The target is a SiaC family regulatory phosphoprotein domain-containing protein from Crocinitomicaceae.

Target sequence: MNEFKTDGTPKTPSISGEVENGQISIKGICIPEDARNFFLPFRDWLLEFTEYTSNKINVEVDLEYFNTSTSNILLDVFKHLHRTAQSKEVSITWVYEEDDVDMKEVGEDYQIMVGDIIELKSKSILN

Starting nanobody, numbered sequentially: EVQLVESGGGLVQTGDSLRLSCAASGSTSSIRMMAWFRQAPGKQRELVARVFIDDFAKYADFAKVRFTISRDTAKQTVYLQMSSLRPEDTAVYYCAVKSVDDYYWGQGTQVTVSS

Predicted structure:
């Protein structure tokens, strides 16, 4: 199956999925006007990839800001990954800037809803 | 490449108000977010407030009540309105913007609040 890649814009994240090593990355800002339509290609790729792969699946989510419709789609993605984790090795890393308390709390809310396959990781934006 | 110029800092008294301005120039079309940070002597640089391209603003806890971030898209300028200033607000205030890949920083403007 093919790799997945979409380039970021000021309003939409970059998304990559590497089939050979099982690395998936969502990075940037996600405030598209139609979040469902924006994510549909990635969702379809992810459903196929999680059935296809025999590798570990490592997902890194590094979003600086996103809207409510994105929040709901991310929850669906995380629920799918949680179901996949019953039979495959799956980890999700929720990355937040160290002084962004709100984004940390969002990650904690996802941990409550989905489980400990989500781990929080802070990053520094200072030199 | 984005260049940032802060202005509006100075020496004020406890309880005063002060408005900081930061004008962005250069490749501004890729800017996703504009922010203010501050660094007091001997402390790490900390977020004060940020505003995104949809005008949604986030604040540090210490800033939520007394500070307001806003922007003027036509002028590519971000403001920080500070009120009820305290000596502990004494710091160099830095303007920052985030483009697709990078943070850009101004050189800072000093705010000093005397008791």
């Amino acid at each position: 199956m093919n790799e997945f890649k979409t380039d970021g814009t000021p309003k939409t994240p970059s998304i990559s999925g590497e089939v050979e090593n099982g690395q998936i990355s969502i990075k940037g800002i996600c405030i598209p006007e139609d979040a469902r339509n924006f994510f549909l290609p990635f969702r379809d790729w992810l459903l196929e990839f999680t059935e296809y792969t025999s590798n570990k699946i490592n997902v890194e989510v590094d979003l600086e800001y996103f809207n409510t419709s994105t929040s709901n789609i991310l929850l669906d993605v995380f629920k799918h990954l949680h179901r996949t984790a019953q039979s495959k090795e799956v980890s999700i890393t929720w990355v937040y800037e160290e002084d962004d308390v709100d984004m940390k709390e969002v990650g904690e809310d996802y941990q409550i809803m989905v489980g400990d396959i989500i781990e929080l990781k802070s990053k520094s934006i200072l030199n | 490449e984005v260049q940032l110029v802060e202005s509006g800092g100075g020496l004020v008294q406890t309880g005063d108000s002060l408005r900081l301005s930061c004008a962005a120039s250069g490749s501004t079309s890729s800017i996703r977010m504009m922010a203010w940070f501050r660094q007091a002597p001997g402390k790490q640089r900390e977020l004060v407030a940020r505003v995104f391209i949809d005008d949604f603003a986030k604040y540090a806890d210490f800033a939520k009540v007394r500070f307001t971030i806003s922007r003027d898209t036509a002028k590519q300028t971000v403001y920080l309105q500070m009120s009820s200033l305290r000596p502990e607000d004494t710091a160099v205030y830095y303007c920052a913007v985030k483009s697709v890949d990078d943070y850009y920083w101004g050189q800072g403007t000093q705010v000093t609040v005397s008791s």

All structures and outcomes here are computed predictions about the interface, not measurements.

What do R32Q, F52L, I53N and Y103M do to the starting binder? R32 hydrogen-bonds to target T9's backbone, F52 contacts target I29 and Y65, I53 meets target P10, K11 and I31, and Y103 hydrogen-bonds to target E97.

Result: The candidate ranks worse, with no reliable binding arrangement. No single mutation can be blamed.

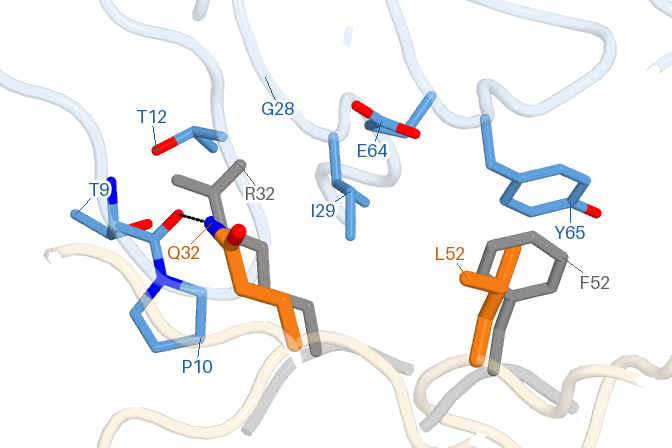
R32Q and F52L near target T9, I29 and Y65, with old side chains gray, new ones orange and target residues blue. Dashes in these pictures mark polar contacts in a single prediction; some don't hold up in repeat predictions, and the text doesn't count them.

How do D54S, F56Y and Y103F fare? Binder D54 and F56 lie against target Y65, D54 with a hydrogen bond, while Y103 reaches target E97 and I125.

Result: The calculation disfavors them, and placement is uncertain. Lost hydrogen bonds may contribute. The starting design remains the current lead.

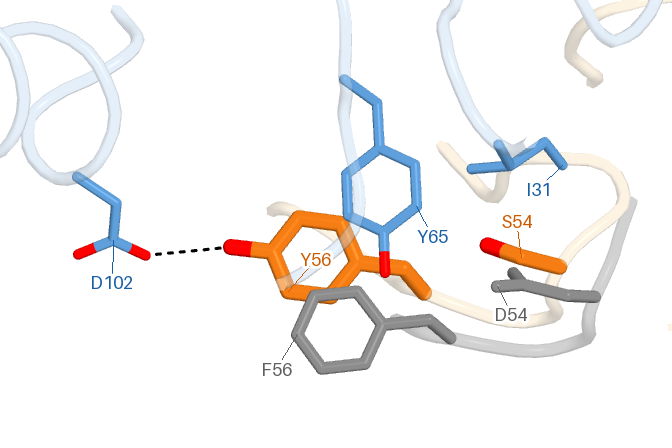
D54S and F56Y near target I31, Y65 and D102.

What about I53V with F56H? In CDR2, I53 touches target P10, K11 and I31, and F56 touches target Y65.

Result: The pair is predicted to be advantageous and is carried forward. V53 retains target K11, and H56 retains Y65. Binder R32 trades its T9 hydrogen bond for a salt bridge with target E64, while Y103 loses target E97. The smaller side chains may let the binder settle differently.

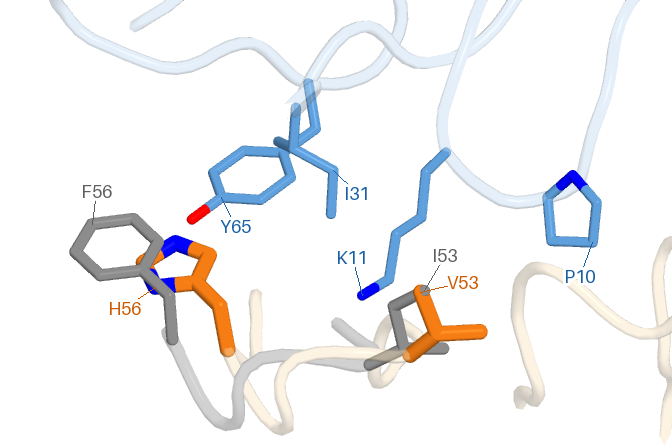
I53V and F56H near target P10, K11, I31 and Y65.

What happens with Y103K? This CDR3 tyrosine now only grazes target I125 and L126.

Result: The modelled interaction gets stronger, and the mutation is kept. K103 hydrogen-bonds to the backbone of target L126 and N127, and binder K98 gains a salt bridge with target E97. A flexible, positive side chain probably suits these backbone oxygens and the acidic surroundings.

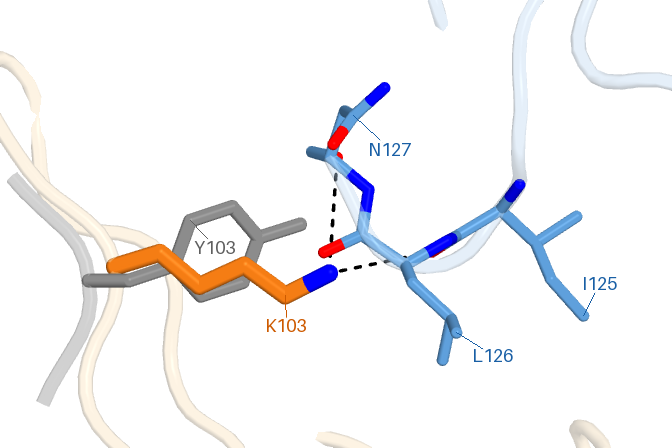
Y103K near target I125, L126 and N127.

How does the binder respond to S29N, S30G, R32F and F52V? Both CDR1 serines skim target P10. R32 contacts target P10 and I29 and pairs with E64, and F52 meets target I29 and Y65.

Result: This candidate ranks better and becomes the current lead. F32 lies across target P10, G28, I29 and E64, while V52 keeps the old contacts. Binder R50 switches from target E97 and D100 to E64. An aromatic ring plausibly suits this largely nonpolar patch, though its contribution is not isolated.

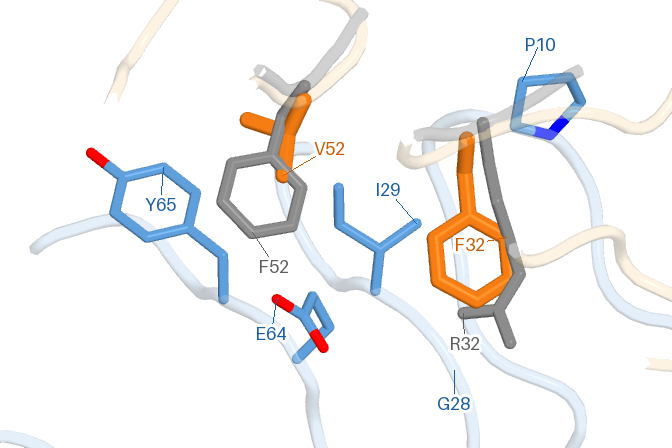
R32F and F52V near target P10, G28, I29, E64 and Y65.

What follows from N29S, D54N and K98N? Binder N29 brushes target P10, and D54 rests on target I31. K98 forms salt bridges with target E64 and E97 but sits near the like-charged target K123.

Result: The set is predicted to be tolerated, with little change, and is not kept. S29 and N54 keep their contacts, while N98 hardly reaches E64. Relief of repulsion may offset the lost salt bridges.

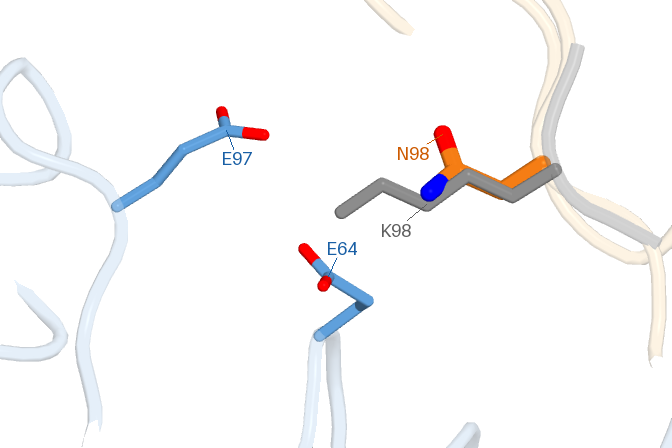
K98N near target E64 and E97.

Where do I31L, F32L and K103D take the design? Binder I31 grazes target P10, F32 covers the patch around target I29, and K103 here lightly touches target I125 and N127.

Result: They rank far worse, without a dependable binding arrangement. Losing the ring or placing a negative charge near target E97 could each be responsible.

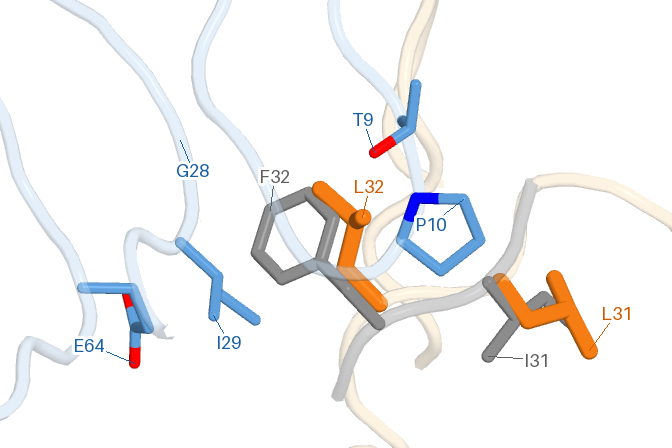
F32L and I31L near target P10, G28, I29 and E64.

What does H56F do alone? The binder's histidine sits against target Y65.

Result: It is predicted to be severely damaging, and the binder cannot be placed reliably. Histidine's smaller, polar ring may fit better here. The starting design did dock with phenylalanine, so the preference probably depends on neighboring residues.

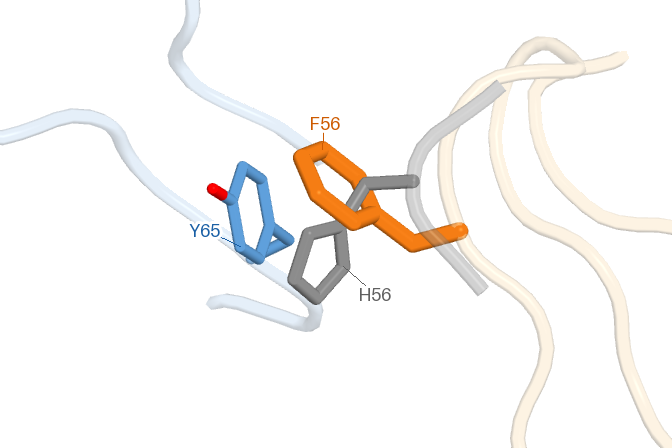
H56F beside target Y65.

How do R50L, K58N and V100S compare with the current lead? Binder R50 and K58 form salt bridges with target E64 and D100, respectively, and V100 contacts target G8 and T9.

Result: The calculation strongly disfavors the set and finds no convincing arrangement. Removing positive charges facing an acidic surface is a plausible cause, as is losing valine's packing.

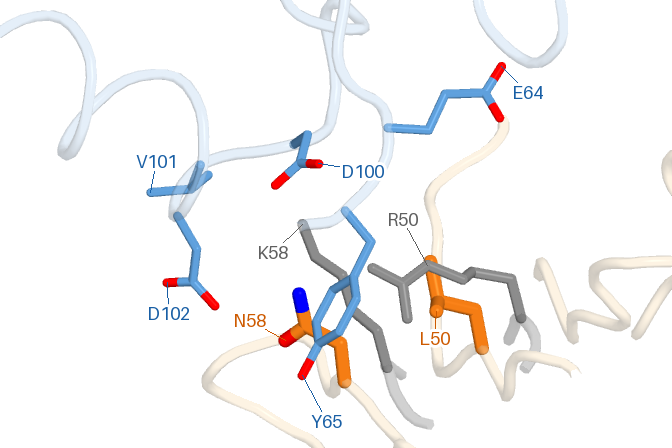
K58N and R50L near target E64, Y65, D100 and D102.

What does K98N do by itself? The binder's lysine pairs with target E64 and E97, close to target K123.

Result: The ranking is essentially unchanged, and the current lead stays. N98 only grazes E64, suggesting that those salt bridges bring little net benefit.

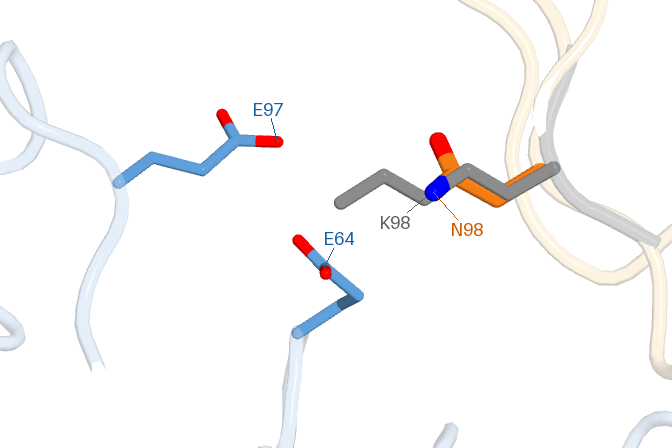
K98N near target E64 and E97.

And K98N combined with D54N and A57T? Binder K98 has those same charged neighbors, D54 touches target I31, and A57 has no consistent target contact.

Result: The calculation favors this candidate, making it the current lead. N54 stays on I31, N98 skims E64, T57 makes no lasting contact, and binder R50 loses its E64 salt bridge. The contacts do not explain the gain, as they resemble those of the earlier candidate carrying N29S instead of A57T.

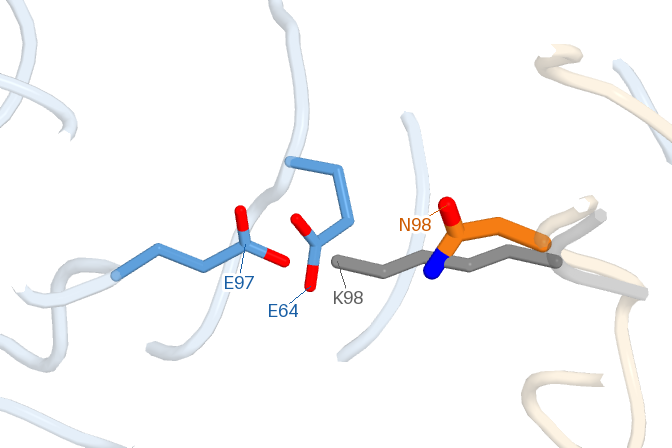
K98N beside target E64 and E97.

What comes of V52M, N54Y, H56M and K103F? Binder V52 and H56 contact target Y65, and N54 meets target I31. K103 now pairs with target E97 and hydrogen-bonds to target I125's backbone.

Result: The candidate ranks far worse, with no trustworthy placement. Phenylalanine cannot make lysine's polar bonds, and the CDR2 mutations may also disturb packing.

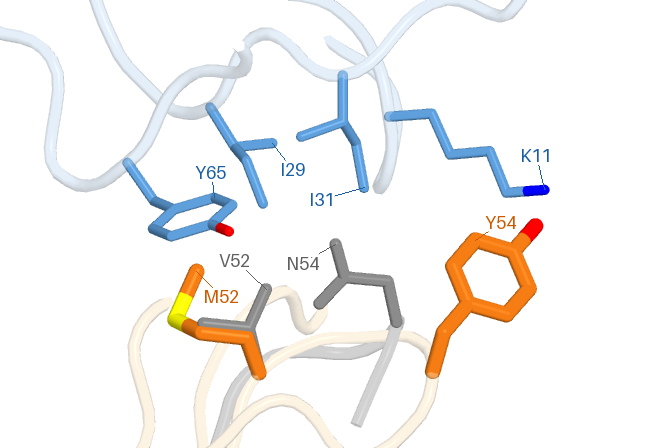
N54Y and V52M, laid onto the earlier design's pose, near target I29, I31 and Y65.

What is the effect of R50Q? This CDR2 arginine now just brushes target Y65.

Result: It is predicted to be tolerated, ranking about level, and is not adopted. Q50 has no consistent target contact, so arginine appears dispensable at this stage.

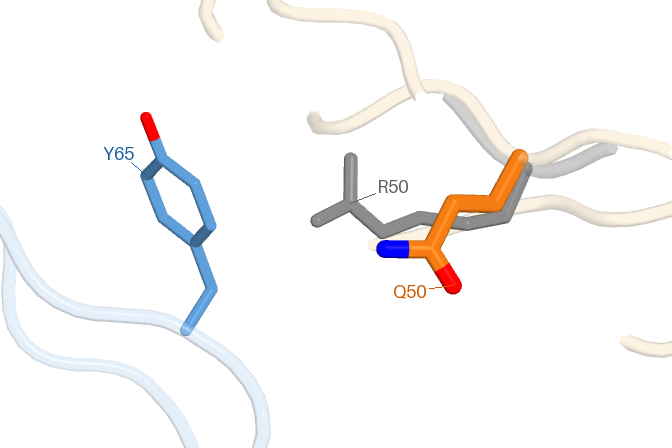
R50Q near target Y65.

How do G30F and K103F perform? Binder G30 skims target P10, while K103 bonds to target E97 and I125.

Result: The pair is predicted to be very damaging, leaving the binding arrangement unresolved. Lost lysine bonds, or bulk replacing a flexible glycine, could explain this.

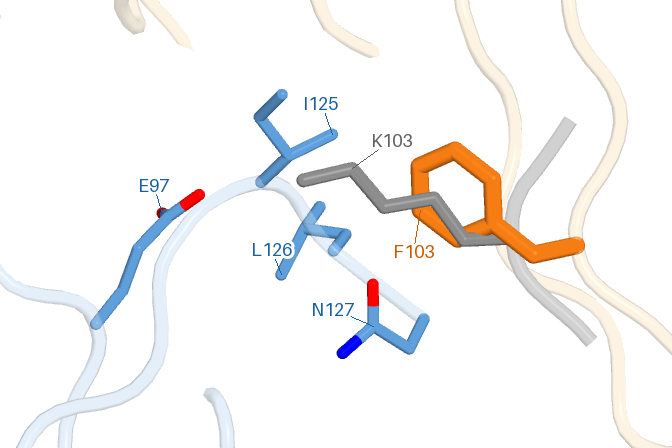
K103F near target E97, I125, L126 and N127.

What happens with G30L, F32I and V52I? Binder G30 grazes target P10, F32 spans target P10, G28, I29 and E64, and V52 touches target Y65.

Result: The modelled interaction gets much weaker. L30 still only grazes P10, and I52 adds I29, but I32 loses G28 and E64. Binder M33 and V100 also lose contacts. Branched isoleucine probably covers this patch less well than a flat ring, though the other mutations may contribute.

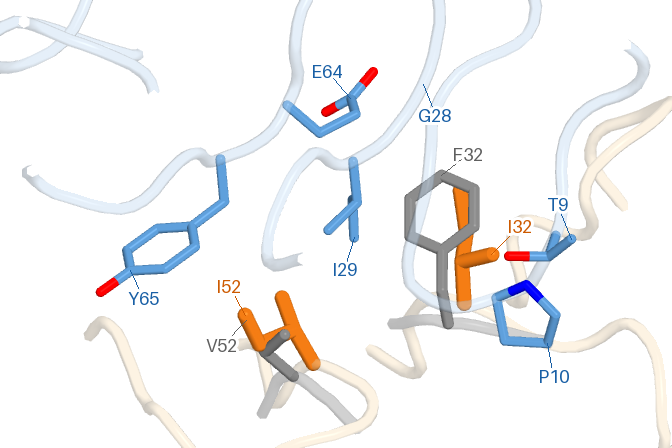
F32I and V52I near target P10, G28, I29, E64 and Y65.

The best design overall carries S29N, S30G, R32F, F52V, I53V, D54N, F56H, A57T, K98N and Y103K. It ranks far better than the start, with a confidently predicted interface.

Final sequence: EVQLVESGGGLVQTGDSLRLSCAASGSTNGIFMMAWFRQAPGKQRELVARVVVNDHTKYADFAKVRFTISRDTAKQTVYLQMSSLRPEDTAVYYCAVNSVDDKYWGQGTQVTVSS

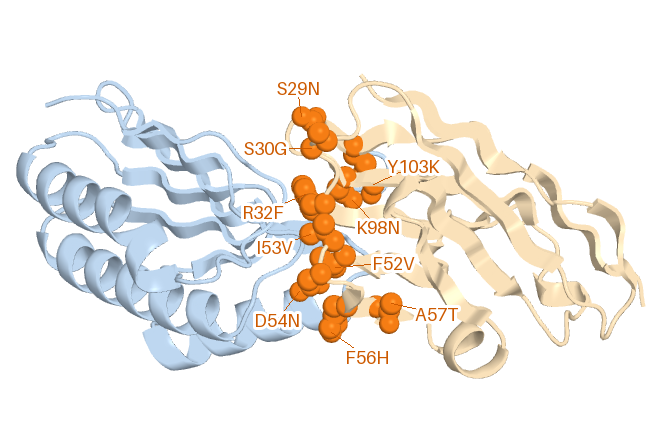
The final complex, with the target pale blue, the binder pale orange and side chains that differ from the start as orange spheres.

Against this target, the predictions favor an aromatic ring at binder position 32, covering target P10, G28, I29 and E64, with binder V100 packing on target G8 to P10. Around target Y65 and I31, they favor the binder's compact V52, H56 and N54. The acidic surface suits lysines: binder K58 for target D100 and D102, and K103 for target E97 and the I125 backbone. Framework F37, R45 and W105, never varied, hold target I125 and L126. Positive charge appears optional at binder position 50 or 98.

The clearest thing to avoid is restoring phenylalanine at binder position 56. Aliphatic replacements at 32, bulk at 30, and nonpolar or acidic residues at 103 are also disfavored, though only seen in combination with other mutations.